Side-chain changes in a nanobody designed against a Streptomyces glycine-rich domain-containing protein

The site on this Streptomyces glycine-rich domain-containing protein posed a mixed chemical problem. Its helices placed nonpolar side chains among charged ones, and the adjoining loops offered backbone groups for hydrogen bonding. A binder had to cover the nonpolar surface without stranding polar groups. All structures and effects on binding described here were computed, and none was measured.

Target sequence: MLTVSDLISPAAFLSVVGTVQDANPGMDGGMAQRIASEGLKFVVACAKMPDVALAPSRVVDEGWHALILHTKAYEELCASLGDFVHHYPATTRTTTTR

Starting nanobody sequence: QVQLQESGGGLVQAGGSLRLSCAASAAISDFYLIGWYRQAPGKERAAAAAAASGGAGNAADSVKGRFTISRDNAKNTVYLQMNSLKPEDTAVYYCAADRTLGPGWDYWGQGTQVTVSS

Predicted complex (target, then binder):
Amino acid sequence: MLTVSDLISPAAFLSVVGTVQDANPGMDGGMAQRIASEGLKFVVACAKMPDVALAPSRVVDEGWHALILHTKAYEELCASLGDFVHHYPATTRTTTTR
Amino acid sequence: QVQLQESGGGLVQAGGSLRLSCAASAAISDFYLIGWYRQAPGKERAAAAAAASGGAGNAADSVKGRFTISRDNAKNTVYLQMNSLKPEDTAVYYCAADRTLGPGWDYWGQGTQVTVSS
């Protein structure tokens, strides 16, 4: 089973969790960690599936969006996976593009 | 180990539809990825559709708009709805599941033949 610590540093992960919490005032810390973790795992899944544009759930997309804002960590993650995972507004129907 | 068993393949006329099923011996909600691959004669196995845990599925670009992946968690079954079939869709179709997100996929079915006549 792939774990968060296999993918990014603990400091980077906690920063992403903070971004999730900032976007969701009052959210339980355990929930914010789960959202960040699911976003991270989704990016790994996308990298494994270059020929299929996977669709995230709303919850997973929250974690993915938070992760993308940490651009250095995101770049390093994608490099370690061997493919840059793009967030396309037309395929996900999100309100933002990075 | 988890077993995946495909069914629903067969011979179909071009323009027709077919629905493949994949019965899993474990809860499909436990997999990070579920999907369908196909292998035409003389070609490498290629993704046809996939879904990530917690998300809607999507088809590969080559069959987008024609193929739809879905699942029924209560029945531990994954489906591939194939519409507007073309002779180039002729292949062995494999169900696959991944729990670990490591290299490759953890589990594969035995495959089911789909043949589309012109």
């Amino acid at each position: 089973m792939l774990t968060v610590s296999d993918l990014i540093s603990p400091a980077a992960f906690l920063s992403v969790v903070g971004t999730v919490q900032d976007a969701n005032p009052g959210m339980d810390g355990g929930m914010a960690q789960r959202i960040a973790s699911e976003g991270l795992k989704f990016v790994v899944a996308c990298a494994k599936m270059p020929d299929v544009a996977l669709a995230p759930s709303r919850v997973v997309d929250e974690g993915w969006h938070a992760l993308i804002l940490h651009t250095k960590a995101y770049e390093e993650l994608c490099a370690s996976l061997g493919d840059f995972v793009h967030h396309y507004p037309a395929t996900t129907r999100t309100t933002t593009t990075r | 180990q988890v077993q995946l068993q495909e069914s629903g393949g067969g011979l179909v006329q071009a323009g027709g539809s077919l629905r493949l099923s994949c019965a899993a011996s474990a809860a499909i909600s436990d997999f990070y990825l579920i999907g369908w691959y196909r292998q035409a004669p003389g070609k490498e196995r290629a993704a046809a559709a996939a879904a990530a845990s917690g998300g809607a599925g999507n088809a590969a670009d080559s069959v987008k708009g024609r193929f739809t992946i879905s699942r029924d968690n209560a029945k531990n079954t994954v489906y591939l709805q194939m519409n507007s079939l073309k002779p180039e869709d002729t292949a062995v179709y494999y169900c696959a599941a991944d729990r670990t997100l490591g290299p490759g996929w953890d589990y594969w079915g035995q495959g089911t033949q789909v043949t589309v006549s012109s």

Residues were numbered sequentially along each chain, without an antibody numbering scheme. The nanobody began with all three binding loops (CDR1 to CDR3) touching the target. Each mutant was made from, and compared with, the best design so far, called the parent.

Mutant 1. Changing asparagine 58 to glycine in CDR2 improved predicted binding. Asn58 had rested on target Ala53 and hydrogen-bonded to its backbone, whereas glycine only grazed target Val52, Ala53 and Leu54. Elsewhere, binder Tyr32 gained contact with target Val44, and binder Tyr37 and Ala50 with target Met49. Removing the side chain may have let the nanobody settle onto these nonpolar residues. This mutant became the parent.

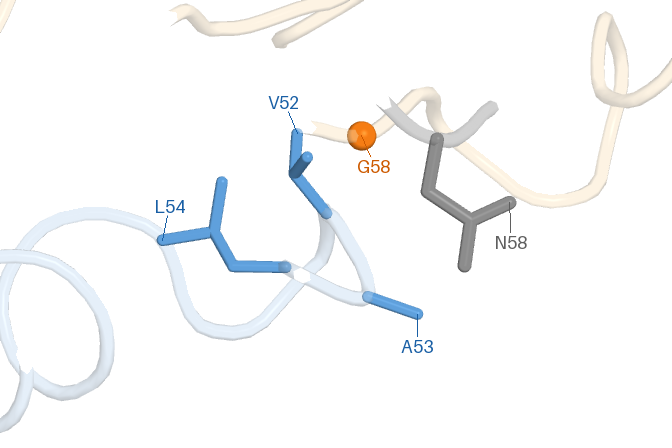
Asparagine 58 to glycine beside target Val52, Ala53 and Leu54, with the old side chain in gray, the new in orange and target residues in blue. Dashes in these pictures mark polar contacts in a single prediction; the text counts only contacts that most of the models share.

Mutant 2. The binder was changed from glycine 104 to serine in CDR3, with no net effect on predicted binding. Both residues hydrogen-bonded to target Lys48 through their backbone, and the added hydroxyl found no partner on the target. The parent was kept.

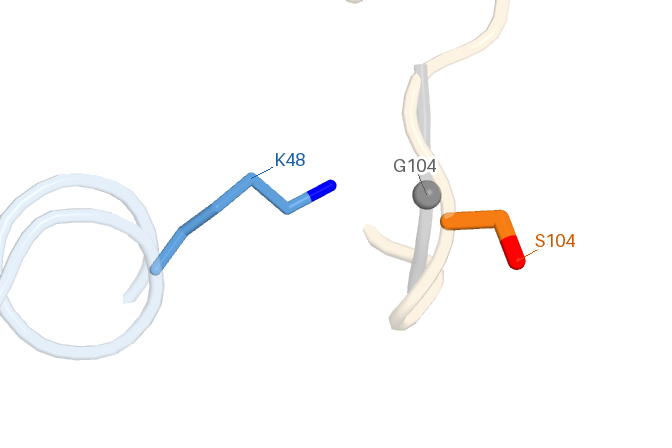
Glycine 104 to serine, with target Lys48.

Mutant 3. With glycine 57 changed to threonine in CDR2, computed affinity came out level with the parent's. Gly57 had no steady contact, while threonine formed a backbone-to-backbone hydrogen bond with target Ala55. The extra bond brought no evident benefit, and the change was dropped.

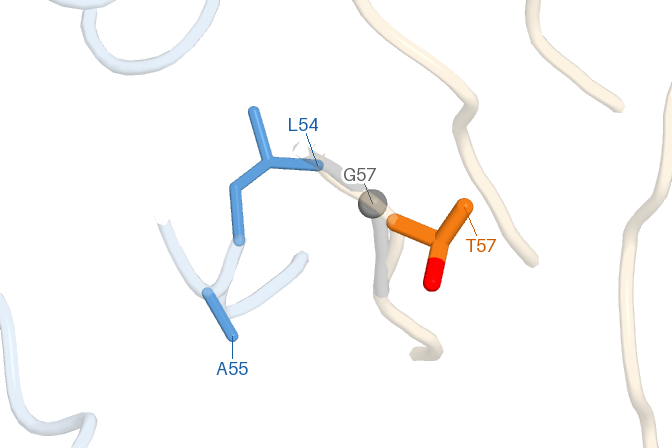
Glycine 57 to threonine, near target Leu54 and Ala55.

Mutant 4. Two CDR2 changes, glycine 54 to threonine and alanine 59 to leucine, greatly weakened predicted binding. In the parent, the Gly54 backbone bonded to target Ser57, and Ala59 lightly touched target Val52 and Ala53. The mutant could not be placed reliably on the target. Added bulk may have crowded the loop, but neither change could be blamed individually.

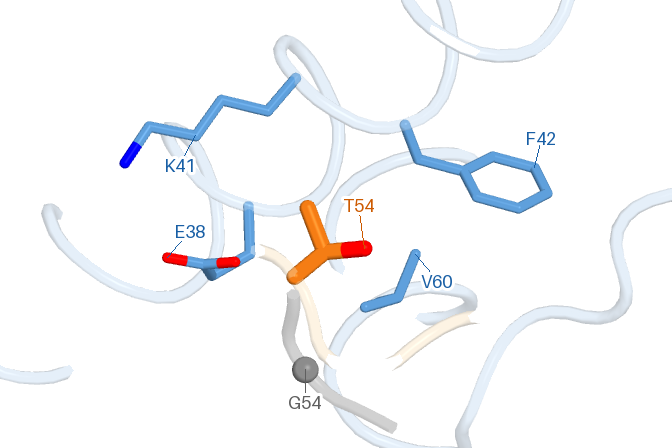
Glycine 54 to threonine, with target Glu38, Lys41, Phe42 and Val60.

Mutant 5. Modelling glycine 104 to lysine suggested unchanged binding. The backbone bond to target Lys48 persisted, and binder Asp98 and Pro103 added contacts with the same residue. A positive charge near that lysine thus carried no apparent cost, but the parent was retained.

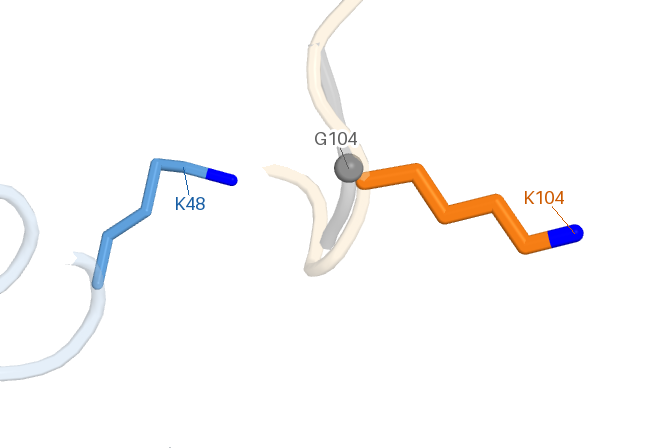
Glycine 104 to lysine, with target Lys48.

Mutant 6. The change from serine 53 to alanine in CDR2 impaired predicted binding. Serine had hydrogen-bonded to target Glu38, whereas alanine merely brushed Glu38 and Val60. The backbone bond between binder Leu101 and target Leu2 also disappeared. The hydroxyl probably helped seat the binder by pairing with the carboxylate, which a methyl group cannot do.

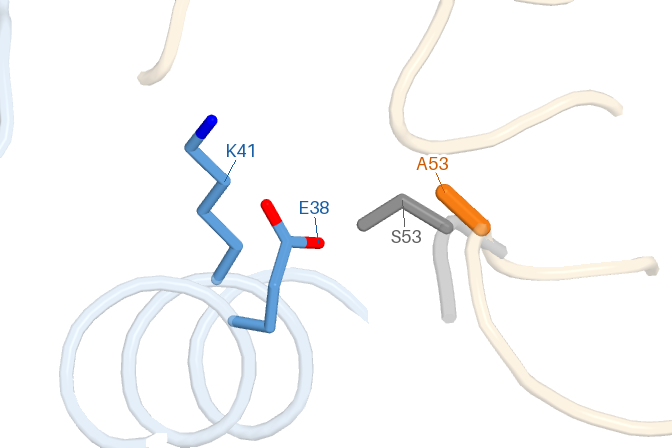
Serine 53 to alanine, near target Glu38 and Lys41.

Mutant 7. The computed affinity of the glycine 104 to glutamate mutant matched the parent's, and the change was not kept. Glutamate preserved the backbone bond to target Lys48 but formed no salt bridge. Since neutral, positive and negative side chains behaved alike, this position appeared to contribute through its backbone.

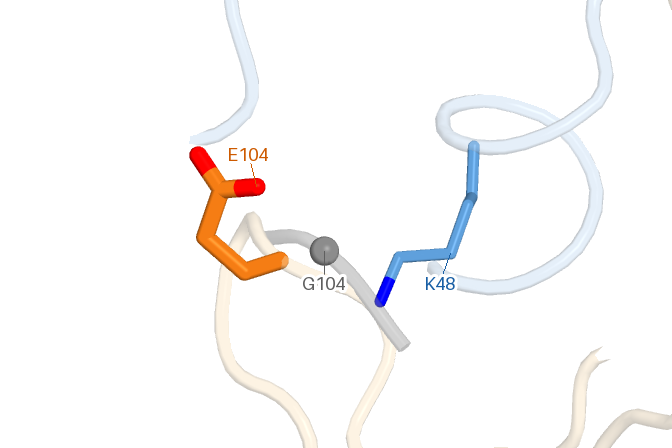
Glycine 104 to glutamate, with target Lys48.

Mutant 8. Changing aspartate 98 to serine in CDR3 left predicted binding about the same. A salt bridge to target Lys48 gave way to a marginal contact. The ion pair was apparently worth little overall, perhaps because its attraction was offset by the cost of removing water from the charges. The parent was unchanged.

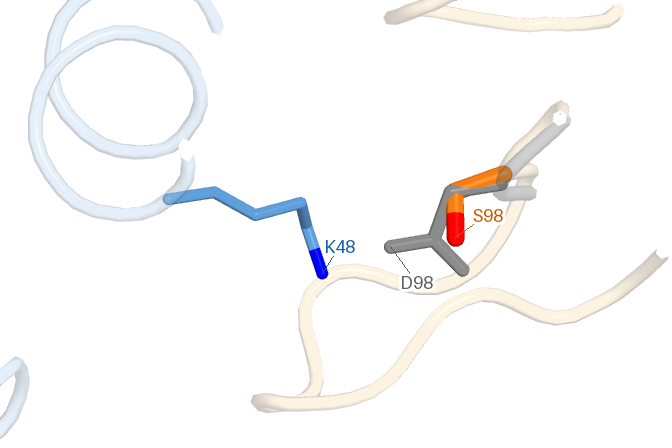
Aspartate 98 to serine, with target Lys48.

Mutant 9. Modelling threonine 100 to serine in CDR3 indicated better binding. Both residues lay against target Met1, but serine also hydrogen-bonded to the backbone of target Leu2. Without threonine's methyl group, the hydroxyl may have been freer to turn toward the target's N-terminus. This mutant became the parent.

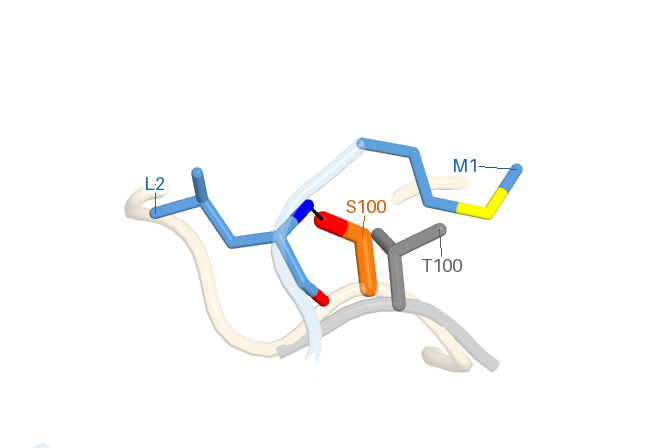
Threonine 100 to serine, beside target Met1 and Leu2.

Mutant 10. CDR3 was changed from proline 103 to leucine, and predicted binding fell. Proline had scarcely touched target Lys48, while leucine made a backbone bond to it and reached target Leu81. However, the hydrogen bonds from binder Tyr32 to target Lys48 and from binder Ser100 to target Leu2 were lost. The proline ring may have held the loop in a shape that supported both.

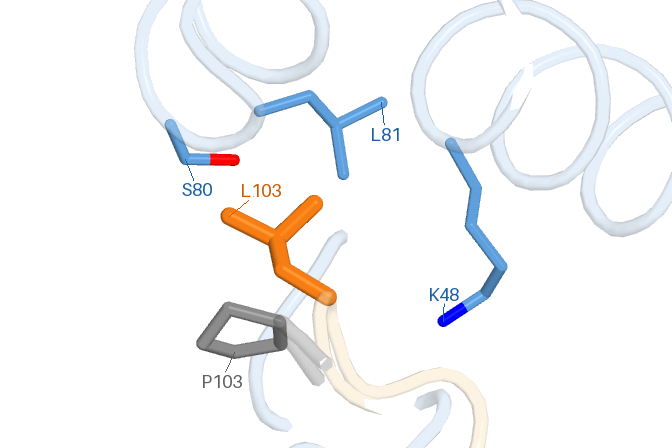
Proline 103 to leucine, with target Lys48, Ser80 and Leu81.

Mutant 11. With leucine 33 changed to proline in CDR1, computed affinity fell far behind the parent's. Leucine had covered target Ala45, Lys48 and Met49, and proline no longer reached Met49. Binder Tyr32 lost its contact with Ala45 and its bond to Lys48, and binder Ala52 left target Phe42. New CDR2 contacts with target Glu38, Phe42 and Ala55 did not compensate. Proline probably both shortened the nonpolar reach and distorted CDR1.

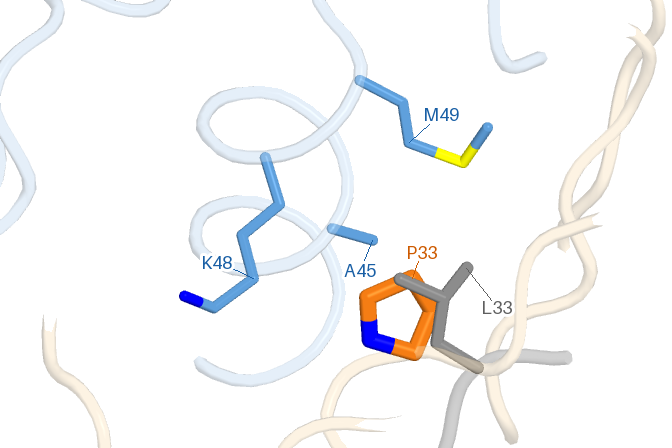
Leucine 33 to proline, against target Ala45, Lys48 and Met49.

Mutant 12. Two changes, alanine 56 to glycine in CDR2 and aspartate 98 to alanine in CDR3, together improved predicted binding. Position 56 gave up its backbone bond to target Ala55, which binder Gly57 took over. Ala98 replaced the salt bridge with packing against target Lys48, where binder Tyr32 also gained contact. Binder Gly54 lost a backbone-to-backbone bond with target Ser57, and binder Leu101 left target Lys41. Nonpolar cover of the Lys48 hydrocarbon stem may have helped, although this mutant alone could not separate the changes. Both were carried into the new parent.

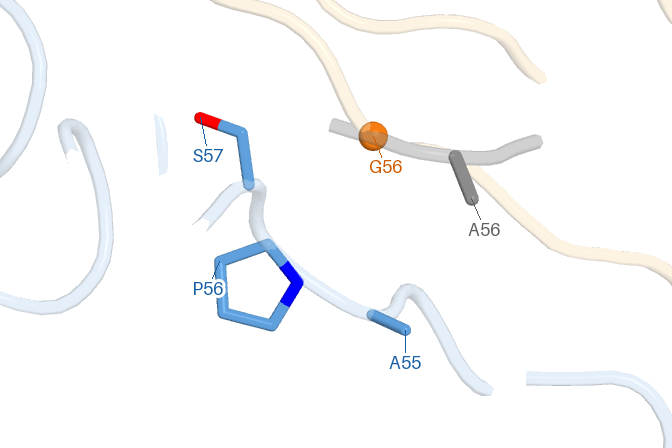
Alanine 56 to glycine, along target Ala55, Pro56 and Ser57.

Mutant 13. Modelling alanine 98 to proline pointed to much poorer binding. Both residues lay against target Lys48, so the contacts did not explain the loss. Proline's restricted backbone and missing amide hydrogen may have disturbed the base of CDR3.

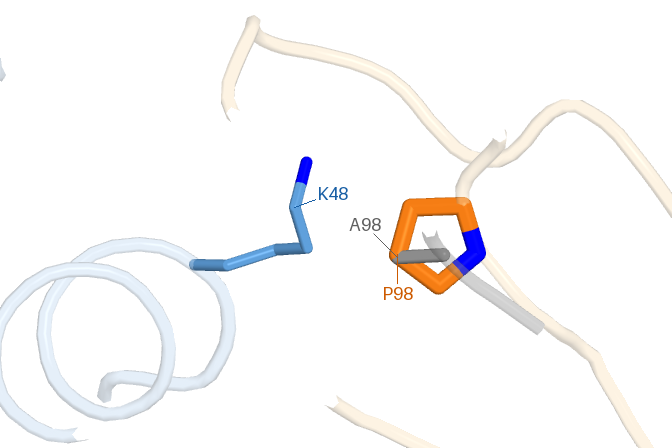
Alanine 98 to proline, with target Lys48.

Mutant 14. The binder was changed from tyrosine 32 to proline in CDR1 and from leucine 101 to methionine in CDR3, and predicted binding dropped sharply. Tyrosine had spanned target Lys41, Val44, Ala45 and Lys48, but proline touched only Lys41. Methionine kept target Leu2 and Leu7 and reached Leu81, but lost Thr3, Val4, Val44 and the backbone bond to Leu2. Binder Ser100 also left target Met1 and Leu2, and binder Leu33 left target Lys48. New backbone bonds to the two target lysines did not offset this, and either change could have been responsible.

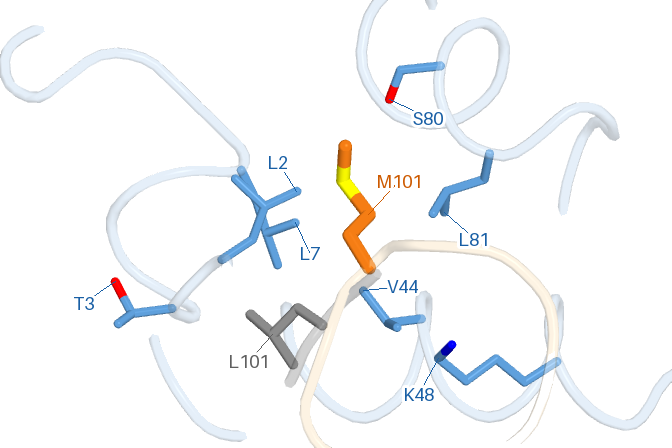
Leucine 101 to methionine, among target Leu2, Thr3, Leu7, Val44 and Leu81.

Mutant 15. The computed affinity of the leucine 101 to valine mutant was comparable to the parent's. Valine kept the backbone bond to target Leu2 and the packing on Leu2, Thr3, Val4 and Leu7, but fell short of Val44. Binder Tyr32 gained target Val4, while binder Arg99 left target Met1 and binder Ser100 lost its bond to Leu2. A smaller branched hydrocarbon seemed sufficient for this nonpolar patch, though it was not adopted.

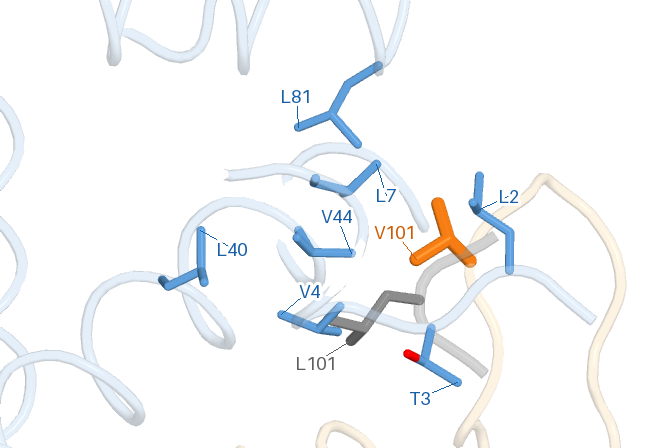
Leucine 101 to valine, among target Leu2, Thr3, Val4, Leu7 and Val44.

Mutant 16. Changing tyrosine 32 to arginine severely weakened predicted binding. Tyrosine had lain across the target helix from Lys41 to Lys48 and hydrogen-bonded to the latter, whereas the mutant had no dependable bound arrangement. Arginine probably failed to replace the ring's packing while bringing a positive charge between two target lysines.

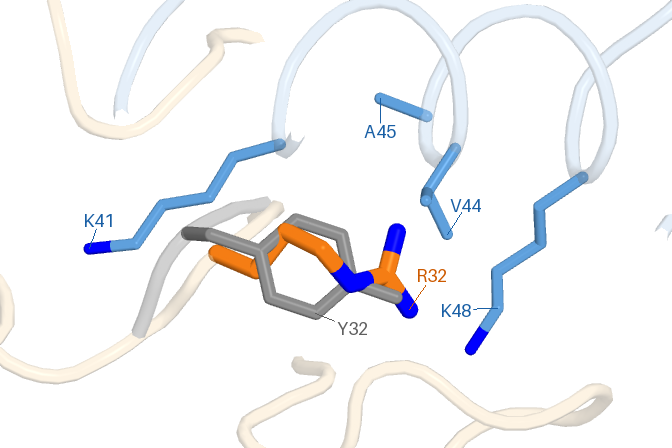
Tyrosine 32 to arginine, with target Lys41, Val44, Ala45 and Lys48.

Mutant 17. Modelling glycine 54 to serine suggested no real difference in binding. Serine kept the backbone bond to target Ser57 and both touched and hydrogen-bonded to target Glu38, but binder Ser53 lost its own bond to that glutamate. The bond to target Ala55 shifted from binder Gly57 to Gly56, and binder Leu101 regained target Lys41. One hydroxyl apparently substituted for another, and the parent was kept.

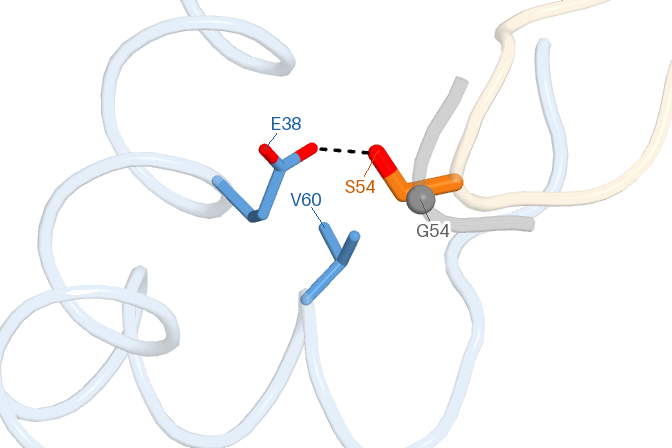
Glycine 54 to serine, near target Glu38 and Val60.

Mutant 18. The change from glycine 57 to leucine had no net effect on predicted binding and was not retained. The backbone bond to target Ala55 persisted, and binder Leu101 touched target Lys41. Like threonine earlier, leucine added no side-chain packing here.

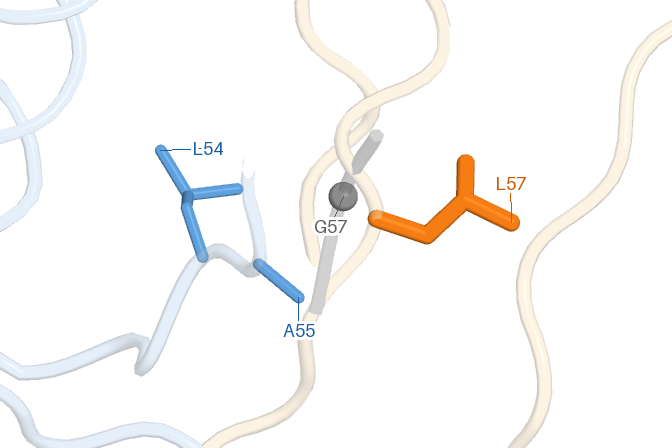
Glycine 57 to leucine, near target Leu54 and Ala55.

Mutant 19. With glycine 56 changed back to alanine, computed affinity came out even with the parent's. Glycine had only skimmed target Ala55, Pro56 and Ser57, while alanine reclaimed the Ala55 backbone bond from binder Gly57. The two contacts that binder Gly54 and Leu101 had lost in mutant 12 returned. Because Ala98 remained, the earlier gain probably owed more to that residue than to Gly56.

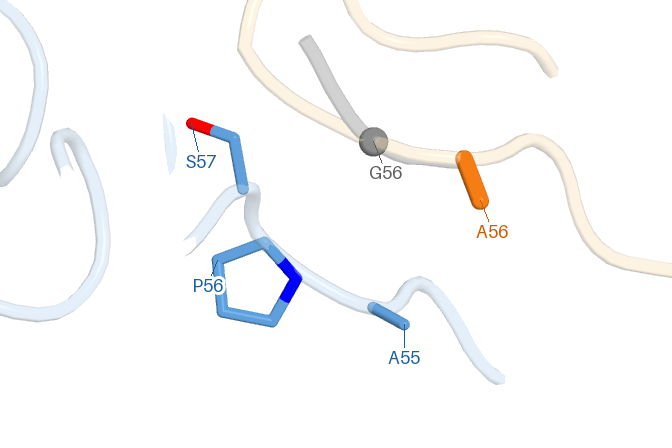
Glycine 56 to alanine, along target Ala55, Pro56 and Ser57.

The best design overall was mutant 12, which carried Gly56, Gly58, Ala98 and Ser100. It was predicted to bind far better than the starting nanobody, and its interface was modelled with confidence.

Final nanobody sequence: QVQLQESGGGLVQAGGSLRLSCAASAAISDFYLIGWYRQAPGKERAAAAAAASGGGGGAADSVKGRFTISRDNAKNTVYLQMNSLKPEDTAVYYCAAARSLGPGWDYWGQGTQVTVSS

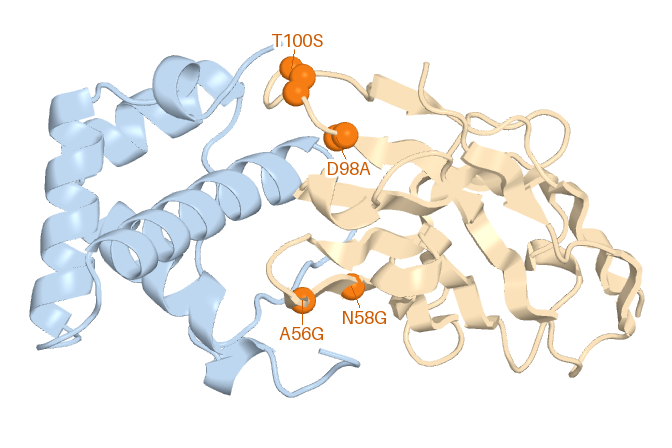
The final complex, with the target in pale blue, the binder in pale orange and side chains that differ from the start as orange spheres.

The predictions favored covering the target surface from Lys41 to Met49 with an aromatic ring at binder position 32 and a leucine at 33. At the target's N-terminus, they favored leucine or valine at binder 101 and serine at 100. A hydroxyl at binder 53, or alternatively 54, suited target Glu38. Small residues were preferred elsewhere, namely glycine at 58 and probably alanine at 98, where a salt bridge to target Lys48 proved dispensable. Binder positions 57 and 104 bonded through their backbones and accepted every side chain tried. The predictions argued against arginine at 32, proline at 33 or 98, replacing Pro103 with leucine, and enlarging 54 and 59 together.